Designing a minibinder against a DUF4303 domain-containing protein

The target is a DUF4303 domain-containing protein from Gammaproteobacteria.

Target sequence: MLKKHKNGFIEIIEQSGFQVNQFRAVEKEVDEFPGFILQFVNSPLAFLTRTNSSDYFEHDYRYVEFAPSYPKSDYMPRDRWCSVEEVYDGFKDWLVKHVENYLEEIDVPDLWSQIDRQNLFVDDPLINRNNKSFDKAEKERVALAIEHFKKLLELEFQPTVEQLEVINDRLNYLVESADRLNKVDWQSVAISTLMSISIALSLDTQKGRALFGLFKSAFTSALEFIG

Starting binder: SDEQEEALEEFRQELEDLVDESDILELTEVFFAFMLELRNFGEDESREMIEEFLDMLADFFEESNFDDDFGEDIYNNMKNMLLQ

Structure prediction before any mutation:
């Protein structure tokens, strides 16, 4: 990459309110092309610029973004090489879309890791080392997932005020039980809770599966057990 | 009955489809659906279905990628819920 074009990234970094030392520049070959990589330090975030070895002066570059959620997510101008101005526009977008969002995320306190892990069913330290209690982060994620599930349930089944009161009481108990139960015992309470909700809403088997589908949708990322 | 066998075959197929996934939420969905389905059968039929389904669960955990101790605990909790 031409020195004047590498220097253009420095100007963008400074104009965007970052410091150049927050980025590590690495040059290496990527997919048979010379690559210039800007990595945001202490993160998985990177911005790759590849130089066209064919000497096309107007379309000298192609860029790829790497973000925590998309480590192999390639964003490129559609199957063509681009100008350095297009690379700079992509880099500016990457700073706002990914770097700023990452910084906001790491400033959020990890409330899940701060919750005390008391488990009423852990009576012997030699029993089932893999049948763990919820850690602090998992307990907070359970509470958020249950809140999301309640919103989905209200939209799908339109419960009456009286039905919703019963449902809320059952869901509050389920959230609170994560403080006292290991994951396996909590699963049993969750199943019993969904059965009680199914009864309160007079659901048949098909509608009961739909209820569980909403529960699963709210919990897919929050309830992955390490097996 | 033919209705019992048809339902059990559907659950057997669902469990077989999950063996390589080791997804606790998908397994829990199958178990929940089985409990709902038992409501459509009489006491004697439900008892027979529970016995067959527990055999399917045991086979599932033997073939799955779940940790052996974790899988055994889940199996025992599901068994206790079905047998009360």
């Amino acid at each position: 990459m031409l020195k004047k074009h590498k220097n253009g990234f420095i100007e963008i970094i400074e104009q965007s309110g970052f410091q150049v030392n927050q980025f590590r520049a690495v040059e290496k070959e990527v997919d048979e092309f010379p690559g210039f990589i800007l990595q945001f330090v202490n993160s998985p975030l990177a911005f790759l610029t590849r130089t066209n070895s064919s000497d096309y002066f107007e379309h000298d570059y192609r860029y790829v973004e790497f973000a925590p959620s998309y480590p192999k997510s390639d964003y490129m101008p559609r199957d063509r090489w681009c100008s350095v101005e297009e690379v700079y526009d992509g880099f500016k977008d990457w700073l706002v879309k990914h770097v700023e969002n990452y910084l906001e995320e790491i400033d959020v306190p990890d409330l899940w890791s701060q919750i005390d892990r008391q488990n009423l069913f852990v009576d012997d330290p030699l029993i089932n080392r893999n049948n763990k209690s919820f850690d602090k982060a998992e307990k907070e994620r359970v509470a958020l997932a249950i809140e999301h599930f309640k919103k989905l349930l209200e939209l799908e089944f339109q419960p009456t005020v009286e039905q919703l009161e019963v449902i809320n009481d059952r869901l509050n108990y389920l959230v609170e039980s994560a403080d006292r139960l290991n994951k396996v015992d909590w699963q049993s309470v969750a199943i019993s809770t969904l059965m009680s909700i199914s009864i309160a809403l007079s659901l048949d088997t098909q509608k009961g599966r739909a209820l569980f589908g909403l529960f699963k949708s709210a919990f897919t990322s929050a309830l992955e057990f390490i097996g | 009955s033919d209705e019992q066998e048809e339902a059990l075959e559907e659950f057997r197929q669902e469990l077989e489809d999950l063996v390589d996934e080791s997804d606790i939420l998908e397994l829990t969905e199958v178990f929940f659906a089985f409990m709902l389905e038992l409501r459509n059968f009489g006491e004697d039929e439900s008892r027979e279905m529970i016995e067959e389904f527990l055999d399917m669960l045991a086979d599932f955990f033997e073939e799955s990628n779940f940790d052996d101790d974790f899988g055994e605990d889940i199996y025992n909790n599901m068994k206790n819920m079905l047998l009360q």

All structures and binding effects here are computed, not measured.

Does the binder attach better after R39->M and D73->L? Result: yes, it is predicted to attach better. The binder's R39 only grazes the target's M195 and L203, whereas M39 rests on I199. (Throughout, residues numbered above 100 are the target's.) L73 settles against N131 and V184, which D73 scarcely reaches, and the pose shifts. Replacing charges near nonpolar surface plausibly helps, though either substitution could be responsible. This variant becomes the running best.

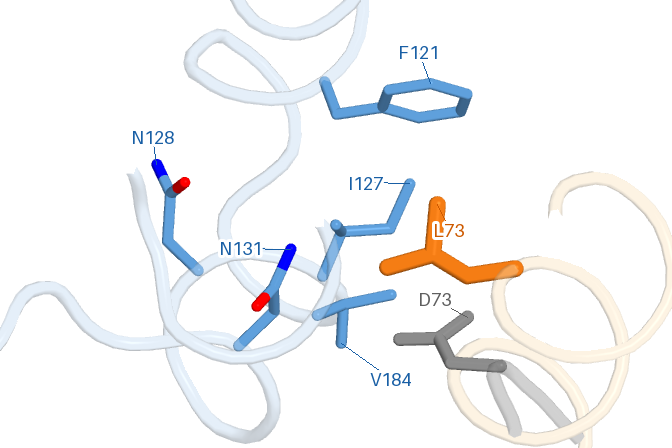
D73->L near N131 and V184, with the old side chain gray, the new one orange and target residues blue. In every panel, a dashed line is a polar contact in that particular model; the text goes by what most predictions agree on, which may be fewer bonds.

Do T28->D and A33->L reduce the binder's hold? Result: no, the predicted hold becomes firmer. On the binder's second helix, D28 keeps threonine's hydrogen bond to Q187 and its packing with I191 and F212, while L33 meets R209 as alanine does. Nearby, I24 gains contact with Q187 and L36 loses G208. Leucine may cover more of the arginine's hydrocarbon stem, but such similar contacts leave the gain unexplained. Both substitutions are kept.

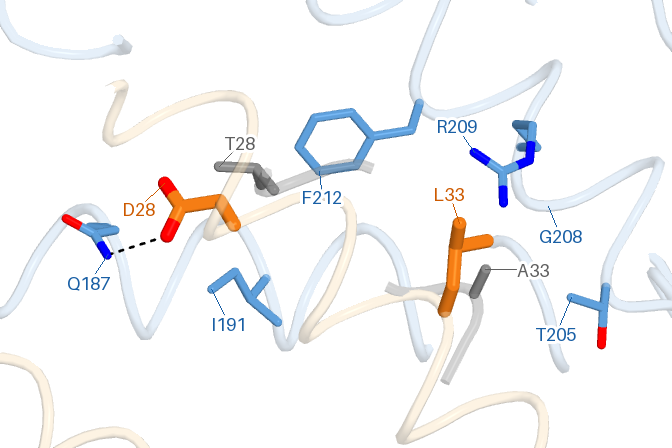
T28->D and A33->L with the target's Q187, I191, R209 and F212.

Is binding preserved in the variant with E14->F, L73->A and M81->V? Result: no, predicted binding is greatly reduced. No reliable complex emerges, so only the old contacts offer clues. Phenylalanine cannot form E14's salt bridge with R209, and the shorter side chains probably give up L73's packing on N131 and V184 and M81's on S188 and I191. The running best stays.

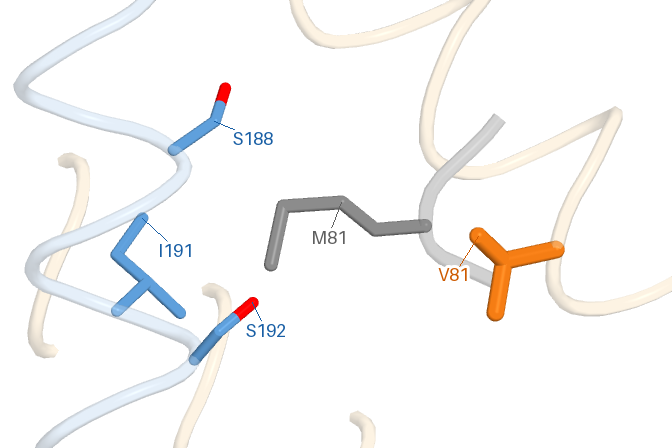
M81->V laid onto the earlier pose, beside the target's S188, I191 and S192.

If the running best acquires L25->N and F66->Y, which way does binding move? Result: downward, by prediction. L25 lies against F212 and K216; in the shifted pose, N25 touches L223 instead, and I24 loses Q187. Position 66, in a loop, has no steady target contact either way. A polar amide on a largely greasy patch is the likelier culprit, and neither substitution is kept.

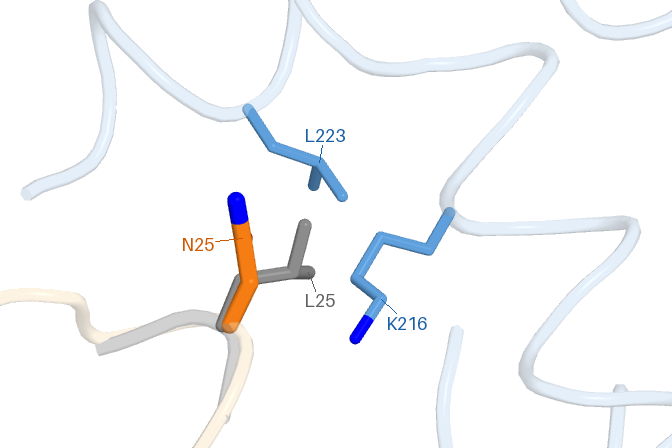
L25->N near the target's K216 and L223, with the old binder laid onto the new pose.

Does attachment improve with D23->A, E29->R and F32->Y? Result: no, the binder is predicted to attach far less well. Its placement becomes uncertain. D23, in a loop, has no lasting contact to lose, but E29 pairs with K216, which arginine would repel. F32 nestles among L194, M195, G208 and F212, where a hydroxyl may be hard to bury. The variant is dropped.

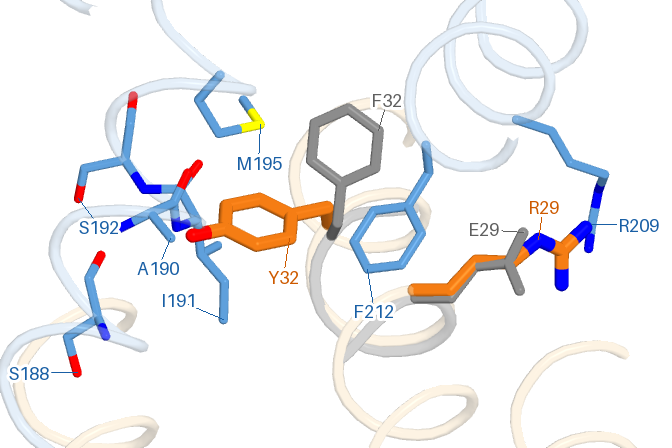
F32->Y and E29->R laid onto the earlier pose, with the target's I191, M195, R209 and F212.

Do I24->N and L36->W loosen the hold? Result: yes, the modelled hold is much weaker. I24 leans on Q187, and L36 fits against M195 and T205. Tryptophan may be too bulky there, and asparagine removes nonpolar surface, but without a dependable structure both remain guesses. The running best is unchanged.

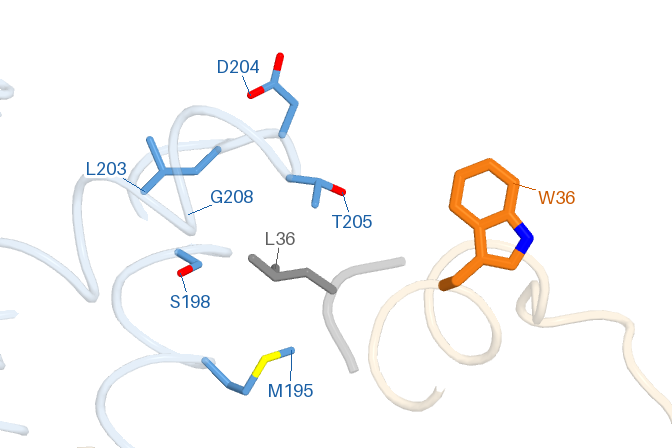
L36->W laid onto the earlier pose, near the target's M195, S198 and T205.

Does binding survive M78->R? Result: no, predicted binding falls sharply, and the binder finds no convincing placement. M78, on the fourth helix, only brushes Q187, so lost contact hardly explains this. A charge here may disturb the binder's own core or the edge of the interface. Methionine stays.

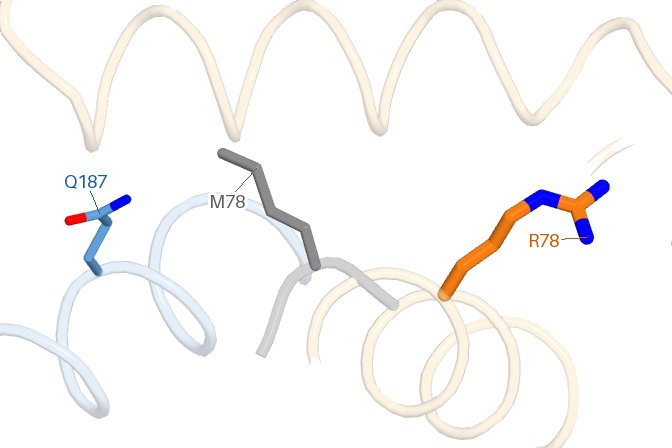
M78->R laid onto the earlier pose, beside the target's Q187.

Where would S46->R take binding? Result: probably nowhere; the prediction stays flat. Neither serine nor arginine at this spot on the third helix makes steady contact with the target, which likely explains why the charge is tolerated. It is not carried forward.

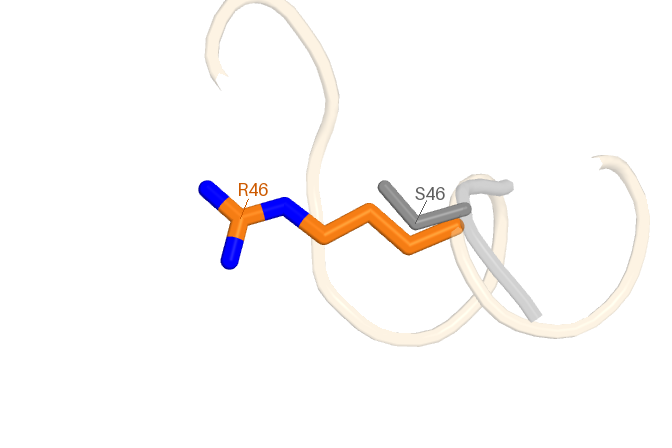
S46->R, with no target residue close enough to draw.

Does the binder attach better with L36->V, M39->L and F70->W? Result: no, predicted attachment is far poorer. The pose shifts, with V36 keeping M195 but losing T205, and L39 meeting M195 instead of I199. W70 merely skims V184 and I226, where F70 sits against V184. The binder's I74 also loses V184, though L33 gains G208. All three replacements remain hydrophobic, which suggests that length and shape matter too. None is kept.

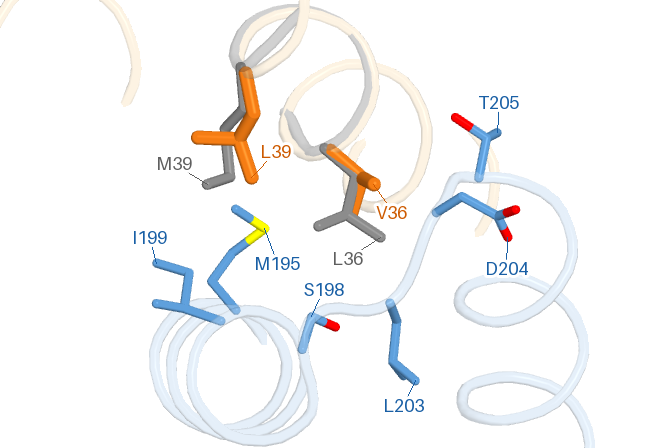
L36->V and M39->L near the target's M195, I199 and T205, with the old binder laid onto the new pose.

Does S64->T weaken the hold? Result: no, the computed hold is about the same. The pose moves, but this loop position has no steady target contact with either residue, so the extra methyl group appears to have little to act on. Serine stays.

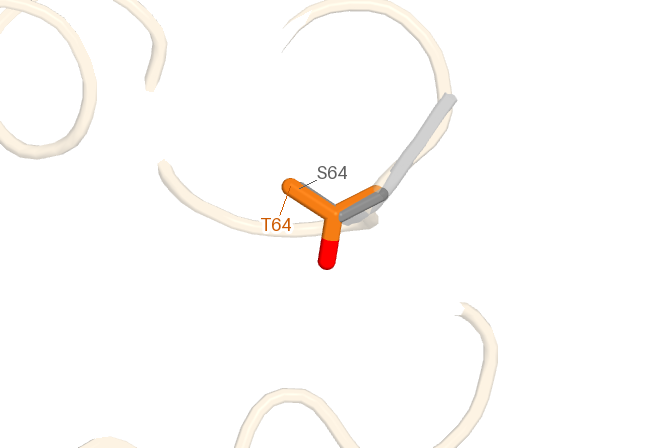
S64->T, with the old binder laid onto the new pose and no target residue near enough to draw.

Is binding preserved in the D28->V variant? Result: yes, it is essentially preserved in the prediction. Valine gives up the hydrogen bond and packing with Q187 but still meets I191 and F212. Elsewhere, I24 loses Q187 and F70 loses V184. The hydrogen bond seems dispensable, perhaps because valine's fit with nonpolar neighbors compensates. The running best keeps D28.

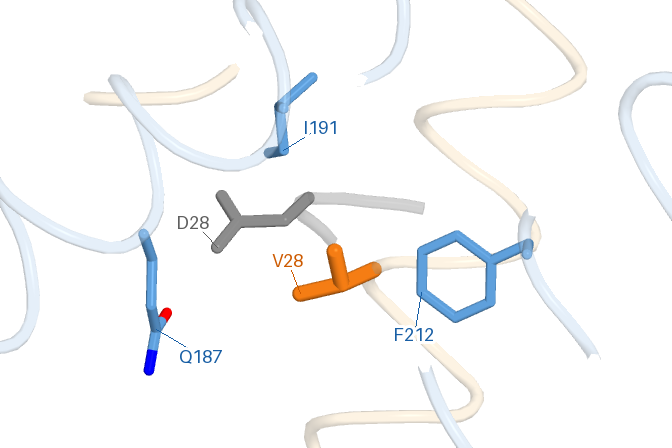
D28->V with the target's Q187, I191 and F212.

Which direction does binding move with F70->Y? Result: upward, according to the prediction. Tyrosine keeps phenylalanine's contact with V184 and also reaches N130. A hydroxyl plausibly suits this partly polar spot while leaving the ring's shape intact, unlike the tryptophan tried earlier. Y70 joins the running best.

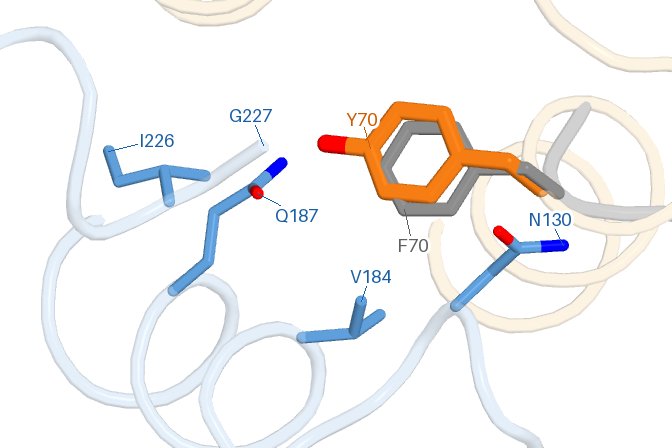
F70->Y near the target's N130, V184 and G227, with the old binder laid onto the new pose.

Is attachment better after L25->M, L27->V and M78->F? Result: yes, it is predicted to be better. L25 now contacts only K216, while the longer, flexible M25 spreads across F215, K216 and F219. Position 27 makes no steady target contact before or after, and F78 lightly touches Q187 and I191. The binder's N77 gains a hydrogen bond to the V184 backbone, and I24 loses Q187. Methionine's reach toward the aromatic rings is an appealing explanation, but it is not tested alone. All three are carried forward.

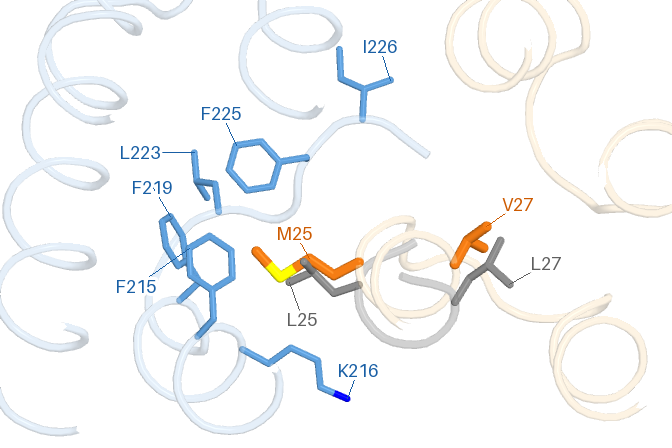
L25->M and L27->V with the target's F215, K216 and F219.

Do E29->F and M81->E reduce the hold? Result: yes, the predicted hold is drastically reduced, with no trustworthy binding arrangement. E29 rests on F212 and forms a salt bridge with K216 that phenylalanine cannot make. M81 covers S188, I191 and S192, where glutamate would press a charge against the isoleucine. Either could do the damage, and both are discarded.

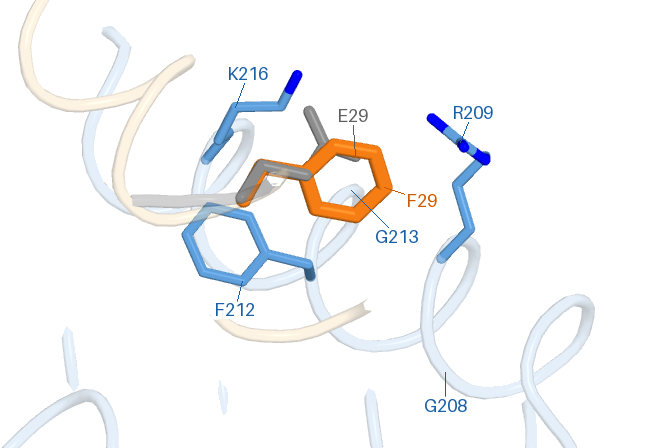
E29->F laid onto the earlier pose, near the target's R209, F212 and K216.

Is binding maintained with F32->Y, L73->V and L82->V? Result: no, computed binding drops steeply, and the complex cannot be modelled with confidence. Tyrosine again brings a hydroxyl to F32's nonpolar pocket. Valine may fall short of N130 and N131, which L73 reaches, while L82 has no steady target contact. F32->Y has now appeared in two large losses, making it a suspect, though always in company. The running best stands.

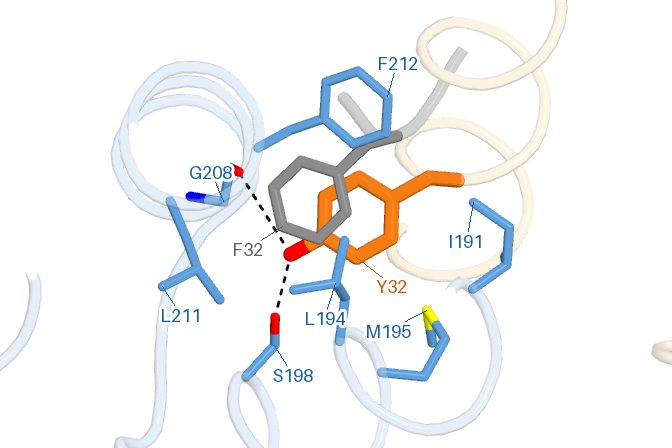
F32->Y among the target's L194, M195, G208 and F212.

Which way would L73->E move binding? Result: it is predicted to stay about level. Glutamate trades leucine's packing on N130 and N131 for a hydrogen bond to N131 and contact with V184, but sits near the like-charged D185. M25 gains F212, while N77 loses its bond to the V184 backbone. These effects may cancel, and position 73 apparently need not be hydrophobic. Leucine stays.

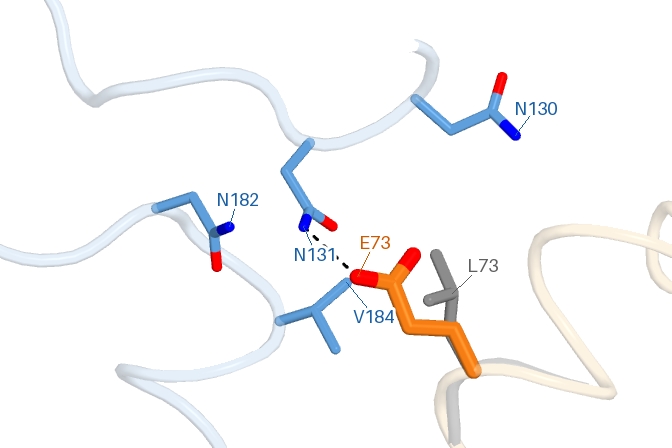
L73->E near the target's N130, N131 and V184, with the old binder laid onto the new pose.

The best design overall carries L25->M, L27->V, T28->D, A33->L, R39->M, F70->Y, D73->L and M78->F. It is predicted to bind far better than the start, with a confidently modelled interface.

Final binder: SDEQEEALEEFRQELEDLVDESDIMEVDEVFFLFMLELMNFGEDESREMIEEFLDMLADFFEESNFDDDYGELIYNNFKNMLLQ

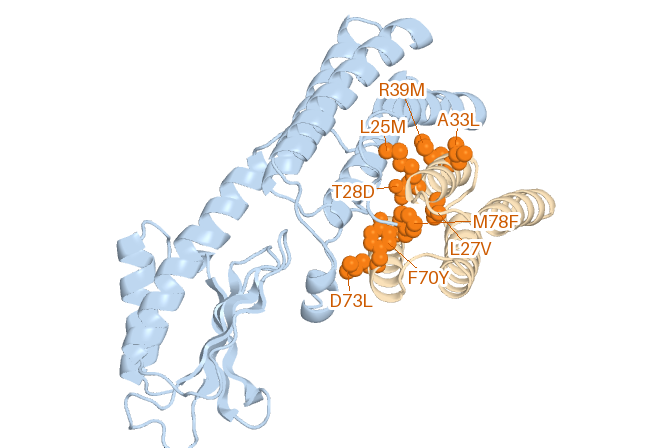
The final complex, with the target pale blue, the binder pale orange and side chains that differ from the start as orange spheres.

For this target, the predictions favor a well-fitted nonpolar face on the binder's second helix. F32 sits among L194, M195, G208 and F212, with F31 on I191, M35 and L36 on M195, M39 reaching I199, and M25 reaching F215 and F219. L33 lies along R209, and position 28 accepts aspartate or valine. Acidic residues complement the target's flanking charges, with E26 and E29 pairing with K216 and E14 with R209. On the fourth helix, the predictions favor tyrosine at 70 beside V184 and methionine at 81 over I191, with N77 supplying hydrogen bonds and either leucine or glutamate at 73.

The clearest thing to avoid is arginine at 78. Variants with several substitutions also argue, less directly, against asparagine at 25, tyrosine at 32, resizing 36, tryptophan at 70, valine or glutamate at 81, and removing the acids at 14 and 29. The substitutions at 46 and 64, away from the target, bring no predicted gain.